The target is a bacterial DNA primase from Bacillota, possibly just one domain of it: MKHTQAAEIIDNFESTFADKRPIPETLELIWLKKAVSRFSVELKPLVFDEEILEFDTELSPYEIDILAEFMKQLYQERQVSFINKHMSVETKDISIDKYNGGKKAVKAELDYITNKTNDMINKQKALSQV

The starting binder is a nanobody, numbered sequentially along its chain: QVQLQESGGGLVQPGGSLRLSCAASGDLSGIEEVGWYRQAPGHQRELVAVKSFSGRRLYTESVKGRFTISRDNARKMVYLQMNSLKPEDTAVYYCNALKEGSDTRSFADEDYWGQGTQVTVSS

In silico complex, binder last:
Amino acid sequence: MKHTQAAEIIDNFESTFADKRPIPETLELIWLKKAVSRFSVELKPLVFDEEILEFDTELSPYEIDILAEFMKQLYQERQVSFINKHMSVETKDISIDKYNGGKKAVKAELDYITNKTNDMINKQKALSQV
Amino acid sequence: QVQLQESGGGLVQPGGSLRLSCAASGDLSGIEEVGWYRQAPGHQRELVAVKSFSGRRLYTESVKGRFTISRDNARKMVYLQMNSLKPEDTAVYYCNALKEGSDTRSFADEDYWGQGTQVTVSS
């Protein structure tokens, strides 16, 4: 039996960016662990070994896609959080380098990803009930 | 734990330049934001510059075009290049790092602060 590797989810997550964004690997690992925790609560328990960076079983391609999409949601939440954290300062003489027009777009992308993850969860639940 | 140590402060004449350095050590995994804040006597600590994990940079308006935040991952350093310094830039400058919480059941982030470095702009 194959053991799905952390890199399979992380590579999937990274492939969703048109530009090469070198996100710190340590941050990606934290997001993967949070994605696994969410998956375990909403779908089924997963066993992930953080020392060797592998699951105890082979995950389906769709399960890998779900984990990668959870990671993308975490990524986008941090982008929204950064903007929101500094918003009151921005309205009082703070300027964002090349970012002033992007707040609505960043939030809209989070809404899209959130809806997509919910749809994927519901589809996975329907498949598991048969 | 993250430890932050600032250096590079000092006395400078108006119009001069300084480069502040912040050496980071300890467990640096999961740092999602680095920044510089300052506090003048009788004032609250205020944001000067911040850089997100995705490279987005934000500056308080009074320093825009004069200050630049940068990060050297290989040396584990955060810098603040301060040009065209003015007397109102006089303050204690603090390095800050925001670390993603490692508890998988929460988004609780952890702030870490240096002890500060004094910048004084006067003739």

The site is a helical surface with a strand alongside. The nanobody's CDR1 reaches the target's Thr26, Lys85 and His86, while CDR3 faces its Lys34 and Arg78. CDR2 covers the target's Phe82 and pairs with the strand at Ser95. Every structure and binding outcome here is computed by a model rather than measured. We compare each trial with the parent, the best design so far.

We begin with L58F, which probably leaves the binder holding on far less tightly, as modelled. Leu58 in CDR2 nestles among the target's Phe82, His86, Ile94 and Ile96. With phenylalanine, the model cannot place the binder reliably, so the ring may be hard to accommodate in these surroundings.

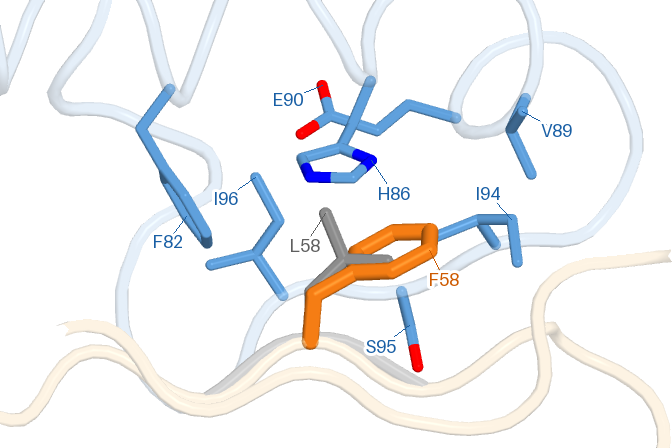
L58F laid onto the parent's pose near the target's Phe82, His86, Ile94 and Ile96, with the old side chain gray, the new one orange and target residues blue. These views use one predicted model apiece and draw its polar contacts as dashes; some don't hold up in repeat predictions, and the text doesn't count them.

With F107N, the binder is predicted to hold the target about as firmly. Phe107 in CDR3 leans against the target's Lys34, and asparagine gives up that contact. Meanwhile the binder's Glu32 and Asp109 gain salt bridges to the target's Arg78, perhaps compensating. We keep the parent.

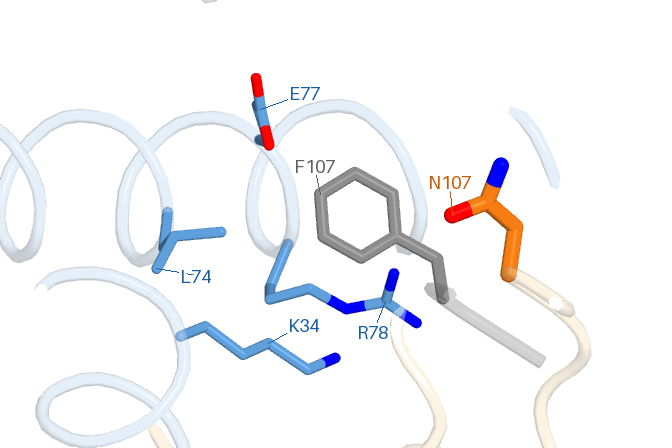
F107N with the target's Lys34, Glu77 and Arg78.

The computed outcome for D103F is a large loss, with no dependable complex. Asp103 in CDR3 has no lasting target contact, so the contacts don't explain this. Its charge or its influence on loop shape may matter.

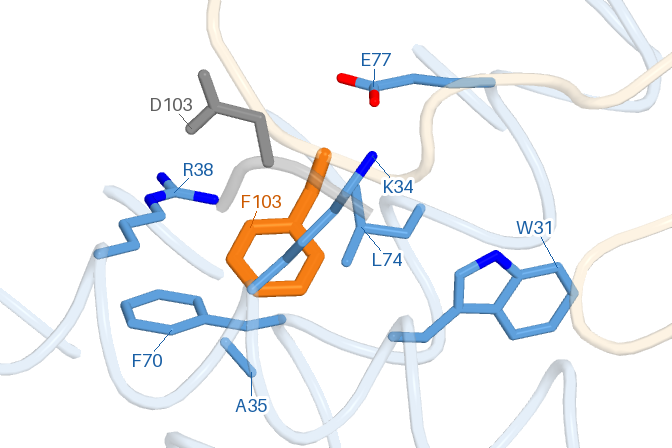
D103F laid onto the parent's pose near the target's Trp31, Lys34 and Arg38.

The likely effect of L28N is that predicted binding gets neither stronger nor weaker. Leu28 in CDR1 only grazes the target's Thr26, so little is surrendered when asparagine loses touch. The parent stays.

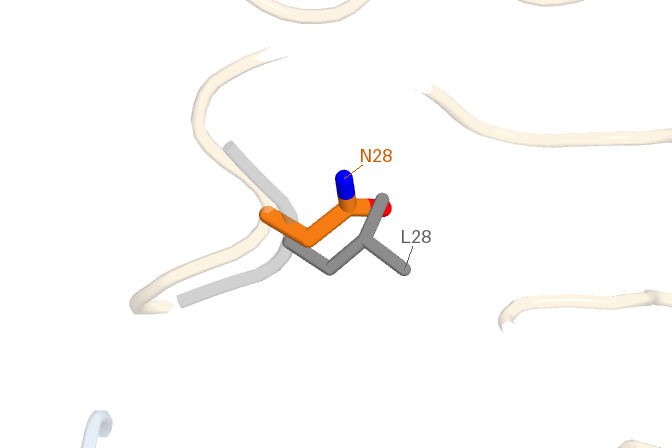
L28N, with no target residue near enough to draw.

Should the binder carry V50L, its predicted affinity falls sharply. Val50 in CDR2 sits against the target's Phe82 and His86, and leucine yields no reliable arrangement. Both are hydrophobic, so the longer side chain may simply lack room.

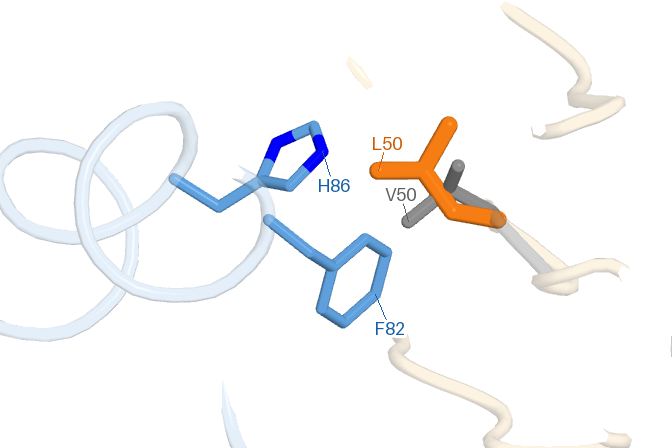
V50L laid onto the parent's pose beside the target's Phe82 and His86.

D111G is expected to leave the binder gripping much less tightly. Asp111 in CDR3 just brushes the target's Lys85, yet with glycine the binding mode becomes uncertain. So faint a contact hardly explains this, though glycine removes a charge and could loosen the loop.

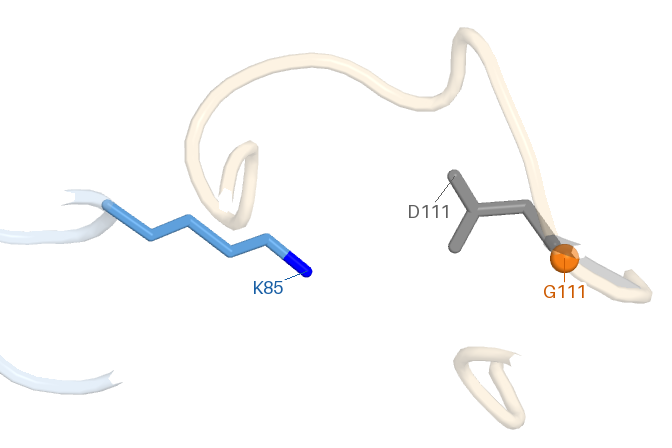
D111G laid onto the parent's pose near the target's Lys85.

With G30L/S52I/L58F, the modelled binder holds about as firmly as the parent, which we retain. In CDR1, Leu30 trades glycine's backbone hydrogen bond to the target's Thr26 for packing against Thr26 and Ile30. In CDR2, Ile52 and Phe58 both touch the target's Phe82, and Phe58 reaches its Val89 and Thr91 in place of His86, Ile94 and Ile96. Phenylalanine at 58 is thus tolerated in this company, though we cannot say which partner makes the difference.

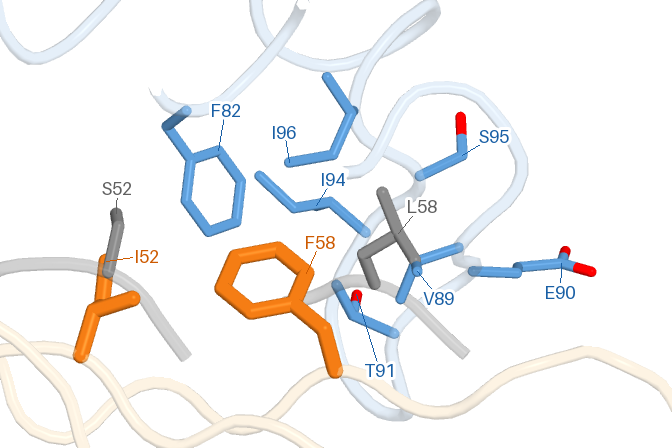
L58F and S52I with the target's Phe82, Val89, Thr91 and Ile96.

The predicted outcome for S54D is a gain. Aspartate at this CDR2 position keeps serine's hydrogen bond to the target's Gln79, and elsewhere the binder's Glu100 gains one to the target's Trp31. A carboxylate is a strong hydrogen-bond acceptor, which plausibly suits the glutamine amide. This becomes the parent.

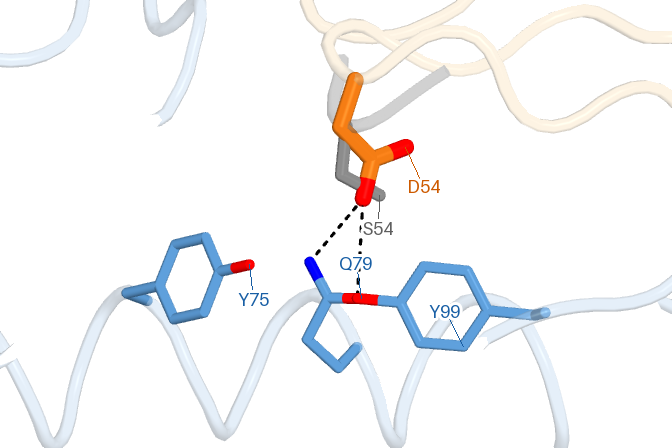
S54D with the target's Tyr75, Gln79 and Tyr99.

The expected effect of V50M/L58H/E100W is much weaker binding, and the model settles on no pose. Val50 and Leu58 both cover the target's Phe82 and His86. Glu100 in CDR3 forms salt bridges to the target's Lys34 and Arg78, which tryptophan cannot do. Any of these changes could be responsible.

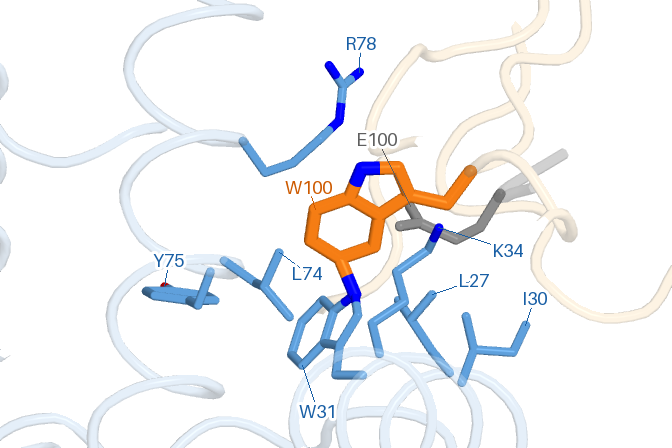
E100W with the target's Trp31, Lys34 and Arg78.

Should the binder carry E33P, its computed affinity drops steeply. Glu33 in CDR1 makes a salt bridge with the target's Lys85 and a hydrogen bond with its His86. Proline's side chain offers neither and constrains the backbone, which may be why no convincing complex emerges.

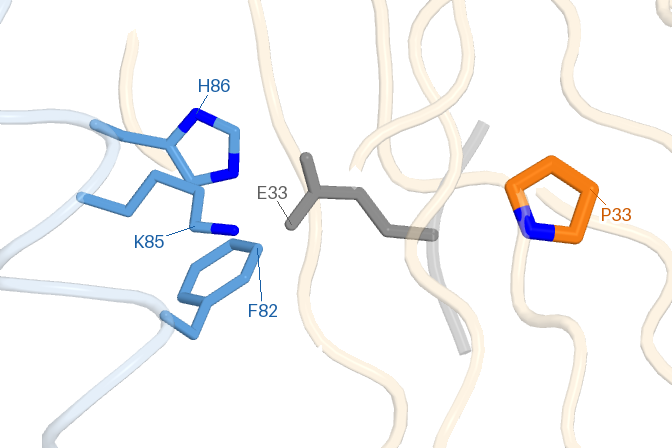
E33P with the target's Phe82, Lys85 and His86.

S52N/S102D/F107A probably leaves the binder attached more tightly, the model predicts. Asn52 stays against the target's Phe82. In CDR3, Asp102 comes lightly against the target's Lys34, while Ala107 gives up a marginal touch there. The binder's Glu32 also gains a salt bridge to the target's Arg78. Extra negative charge may suit this basic patch, but no single change can claim the credit. All three carry forward.

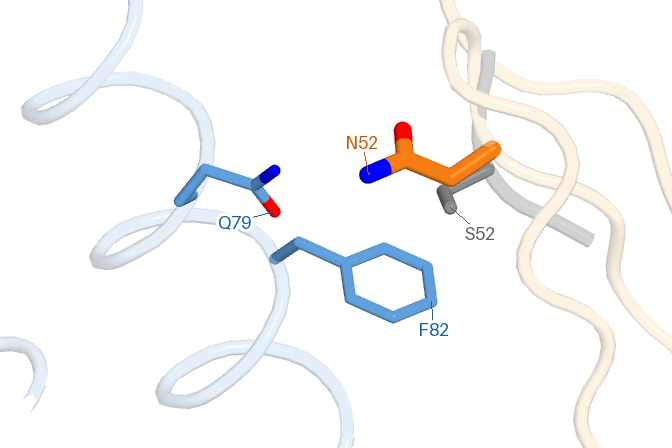
S52N with the target's Gln79 and Phe82.

With L98E, the binder is predicted to hold less firmly. Leu98 in CDR3 only skims the target's Lys85, whereas glutamate forms a salt bridge with it. However, the binder's Glu32 and Phe53 lose contact with the target's Leu27 and Gln79, respectively. The new ion pair may not repay the cost of shedding water and disturbing the fit.

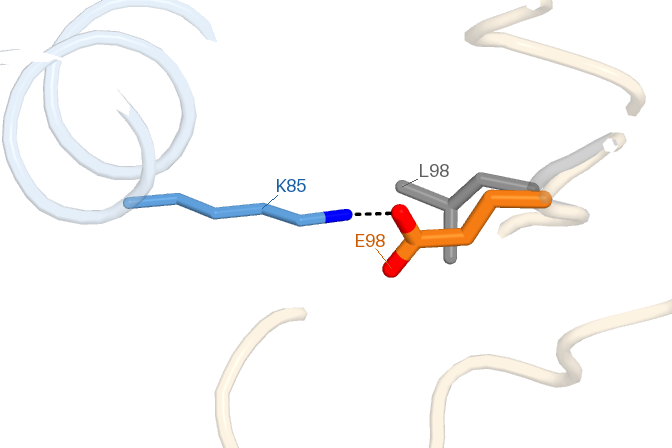
L98E with the target's Lys85.

The modelled outcome for E33S/R57D/L98I is a loss. Ser33 abandons glutamate's contacts with the target's Phe82, Lys85 and His86, although Ile98 now rests against that lysine. Position 57 in CDR2 makes no consistent contact before or after, but the binder's Arg56 ends up near the target's like-charged Arg21. Losing Glu33 is a plausible cause, though it is not isolated here.

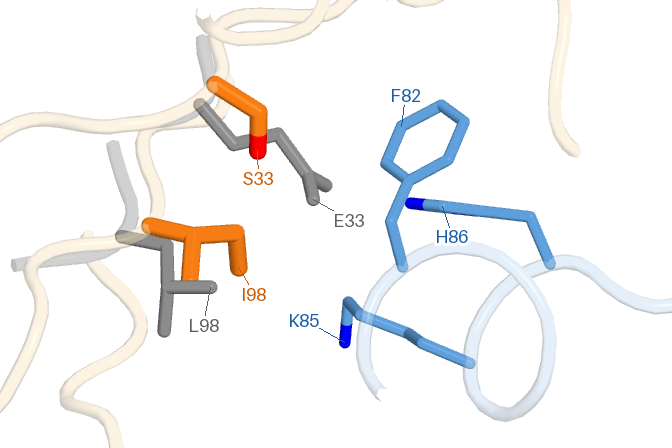
E33S and L98I with the target's Phe82, Lys85 and His86.

The likely effect of N52V/R56Y/R57F is far weaker predicted binding, with no trustworthy pose. In the parent's CDR2, Asn52 touches the target's Phe82, and Arg56 hydrogen-bonds to its Gln79 and Tyr99. Replacing three polar side chains, two with aromatic rings, may upset the loop, but we cannot separate their effects.

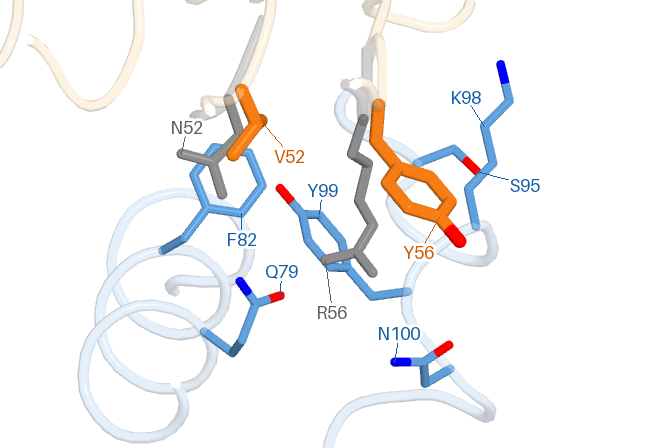
R56Y and N52V with the target's Gln79, Phe82 and Tyr99.

Should the binder carry E100D/D103K/D109S, its affinity is expected to fall. Asp100 preserves the salt bridges to the target's Lys34 and Arg78, and Lys103 adds one to its Glu50. But Ser109 loses aspartate's bridge to Arg78, and the binder's Gly101 loses its backbone hydrogen bond to Lys34. A less acidic CDR3 may suit this patch less well.

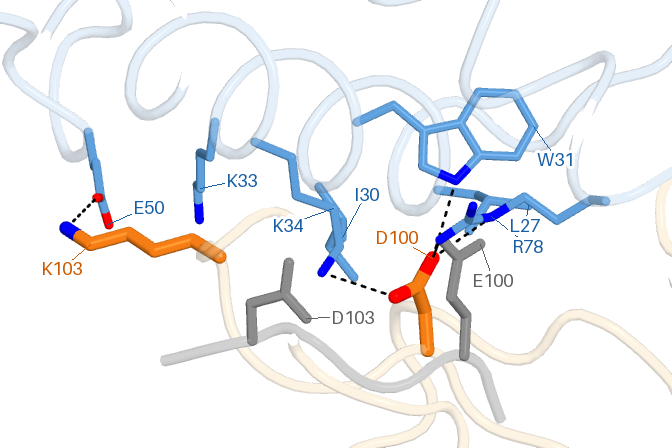
E100D and D103K with the target's Lys34, Glu50 and Arg78.

R56I is predicted to leave the binder bound more tightly. Arginine's hydrogen bonds to the target's Gln79 and Tyr99 give way to isoleucine lying against its Phe82. The binder's Asn52 now hydrogen-bonds to Gln79, and its Asp54 meets the target's Tyr75. A compact hydrophobic group seems to suit the phenyl ring while a neighbor takes over the polar role. This is our new parent.

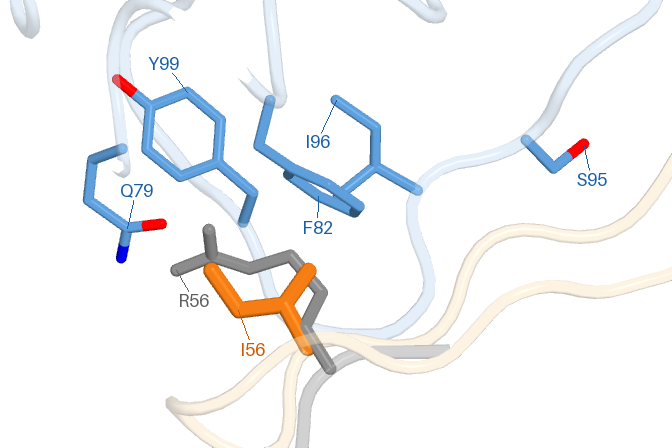
R56I with the target's Gln79, Phe82 and Tyr99.

With S29F, the computed grip is about as firm. Ser29 in CDR1 touches the target's Thr26, and phenylalanine extends that contact to its Leu29 and Ile30. The extra surface brings no clear benefit, so the parent stands.

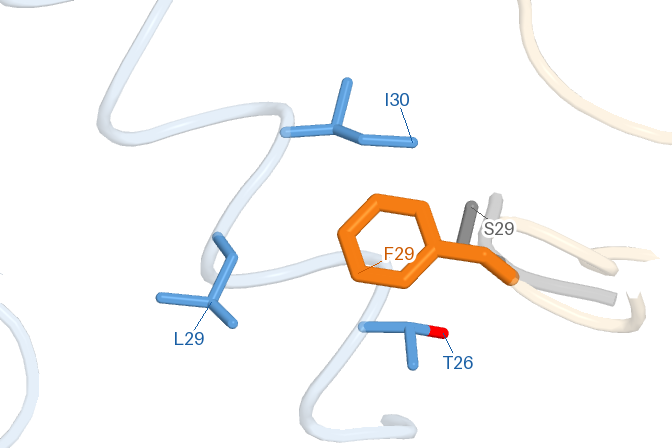
S29F with the target's Thr26, Leu29 and Ile30.

The predicted outcome for L28I is a wash, and the parent stays. Isoleucine loses leucine's glancing contact with the target's Thr26. As with asparagine, this suggests that position 28 contributes little.

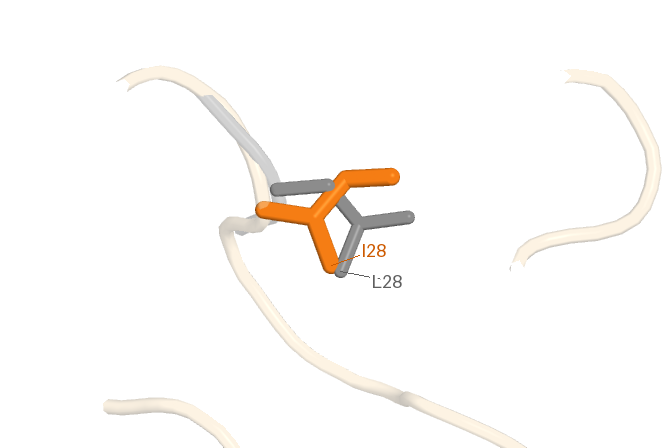
L28I, with no target residue close enough to show.

The best design overall carries S52N/S54D/R56I/S102D/F107A. It has a confidently modelled interface and is predicted to bind far better than the start: QVQLQESGGGLVQPGGSLRLSCAASGDLSGIEEVGWYRQAPGHQRELVAVKNFDGIRLYTESVKGRFTISRDNARKMVYLQMNSLKPEDTAVYYCNALKEGDDTRSAADEDYWGQGTQVTVSS

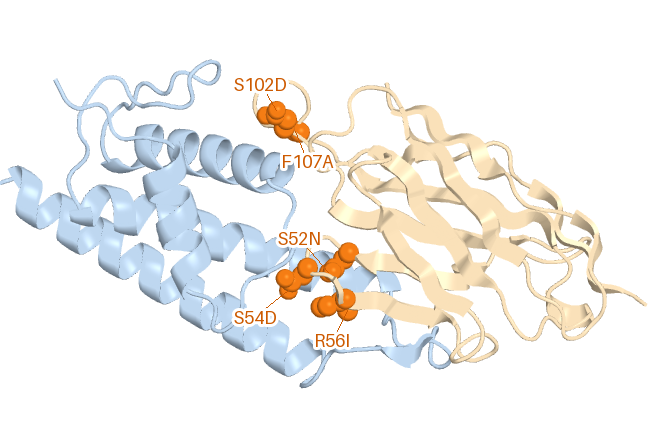
The whole final complex, with the target pale blue, the binder pale orange and side chains that differ from the start as orange spheres.

So what does this target want? The predictions favor compact hydrophobic side chains around its Phe82, namely the binder's Val50, Ile56 and Leu58, with Phe53 lying against the target's Leu27, Trp31 and Tyr75. Beside these they favor polar partners: Asn52 and Asp54 hydrogen-bond to the target's Gln79, and Asp54 also pairs with its Arg21. The binder's Arg57, Tyr59 and Glu61 make backbone hydrogen bonds along the target's stretch from Asp93 to Asp97.

The predictions also favor acids facing the basic residues: the binder's Glu33 for the target's Lys85 and His86, Glu100 for its Lys34 and Arg78, and Glu32 and Asp109 for Arg78. They argue against enlarging the binder's Val50, putting phenylalanine at 58 on its own, or removing Glu33, Asp103 or Asp111, even though those aspartates make little direct contact. And added contact is no guarantee, since a larger side chain at 29 brings no predicted gain and a new salt bridge at 98 comes with a predicted loss.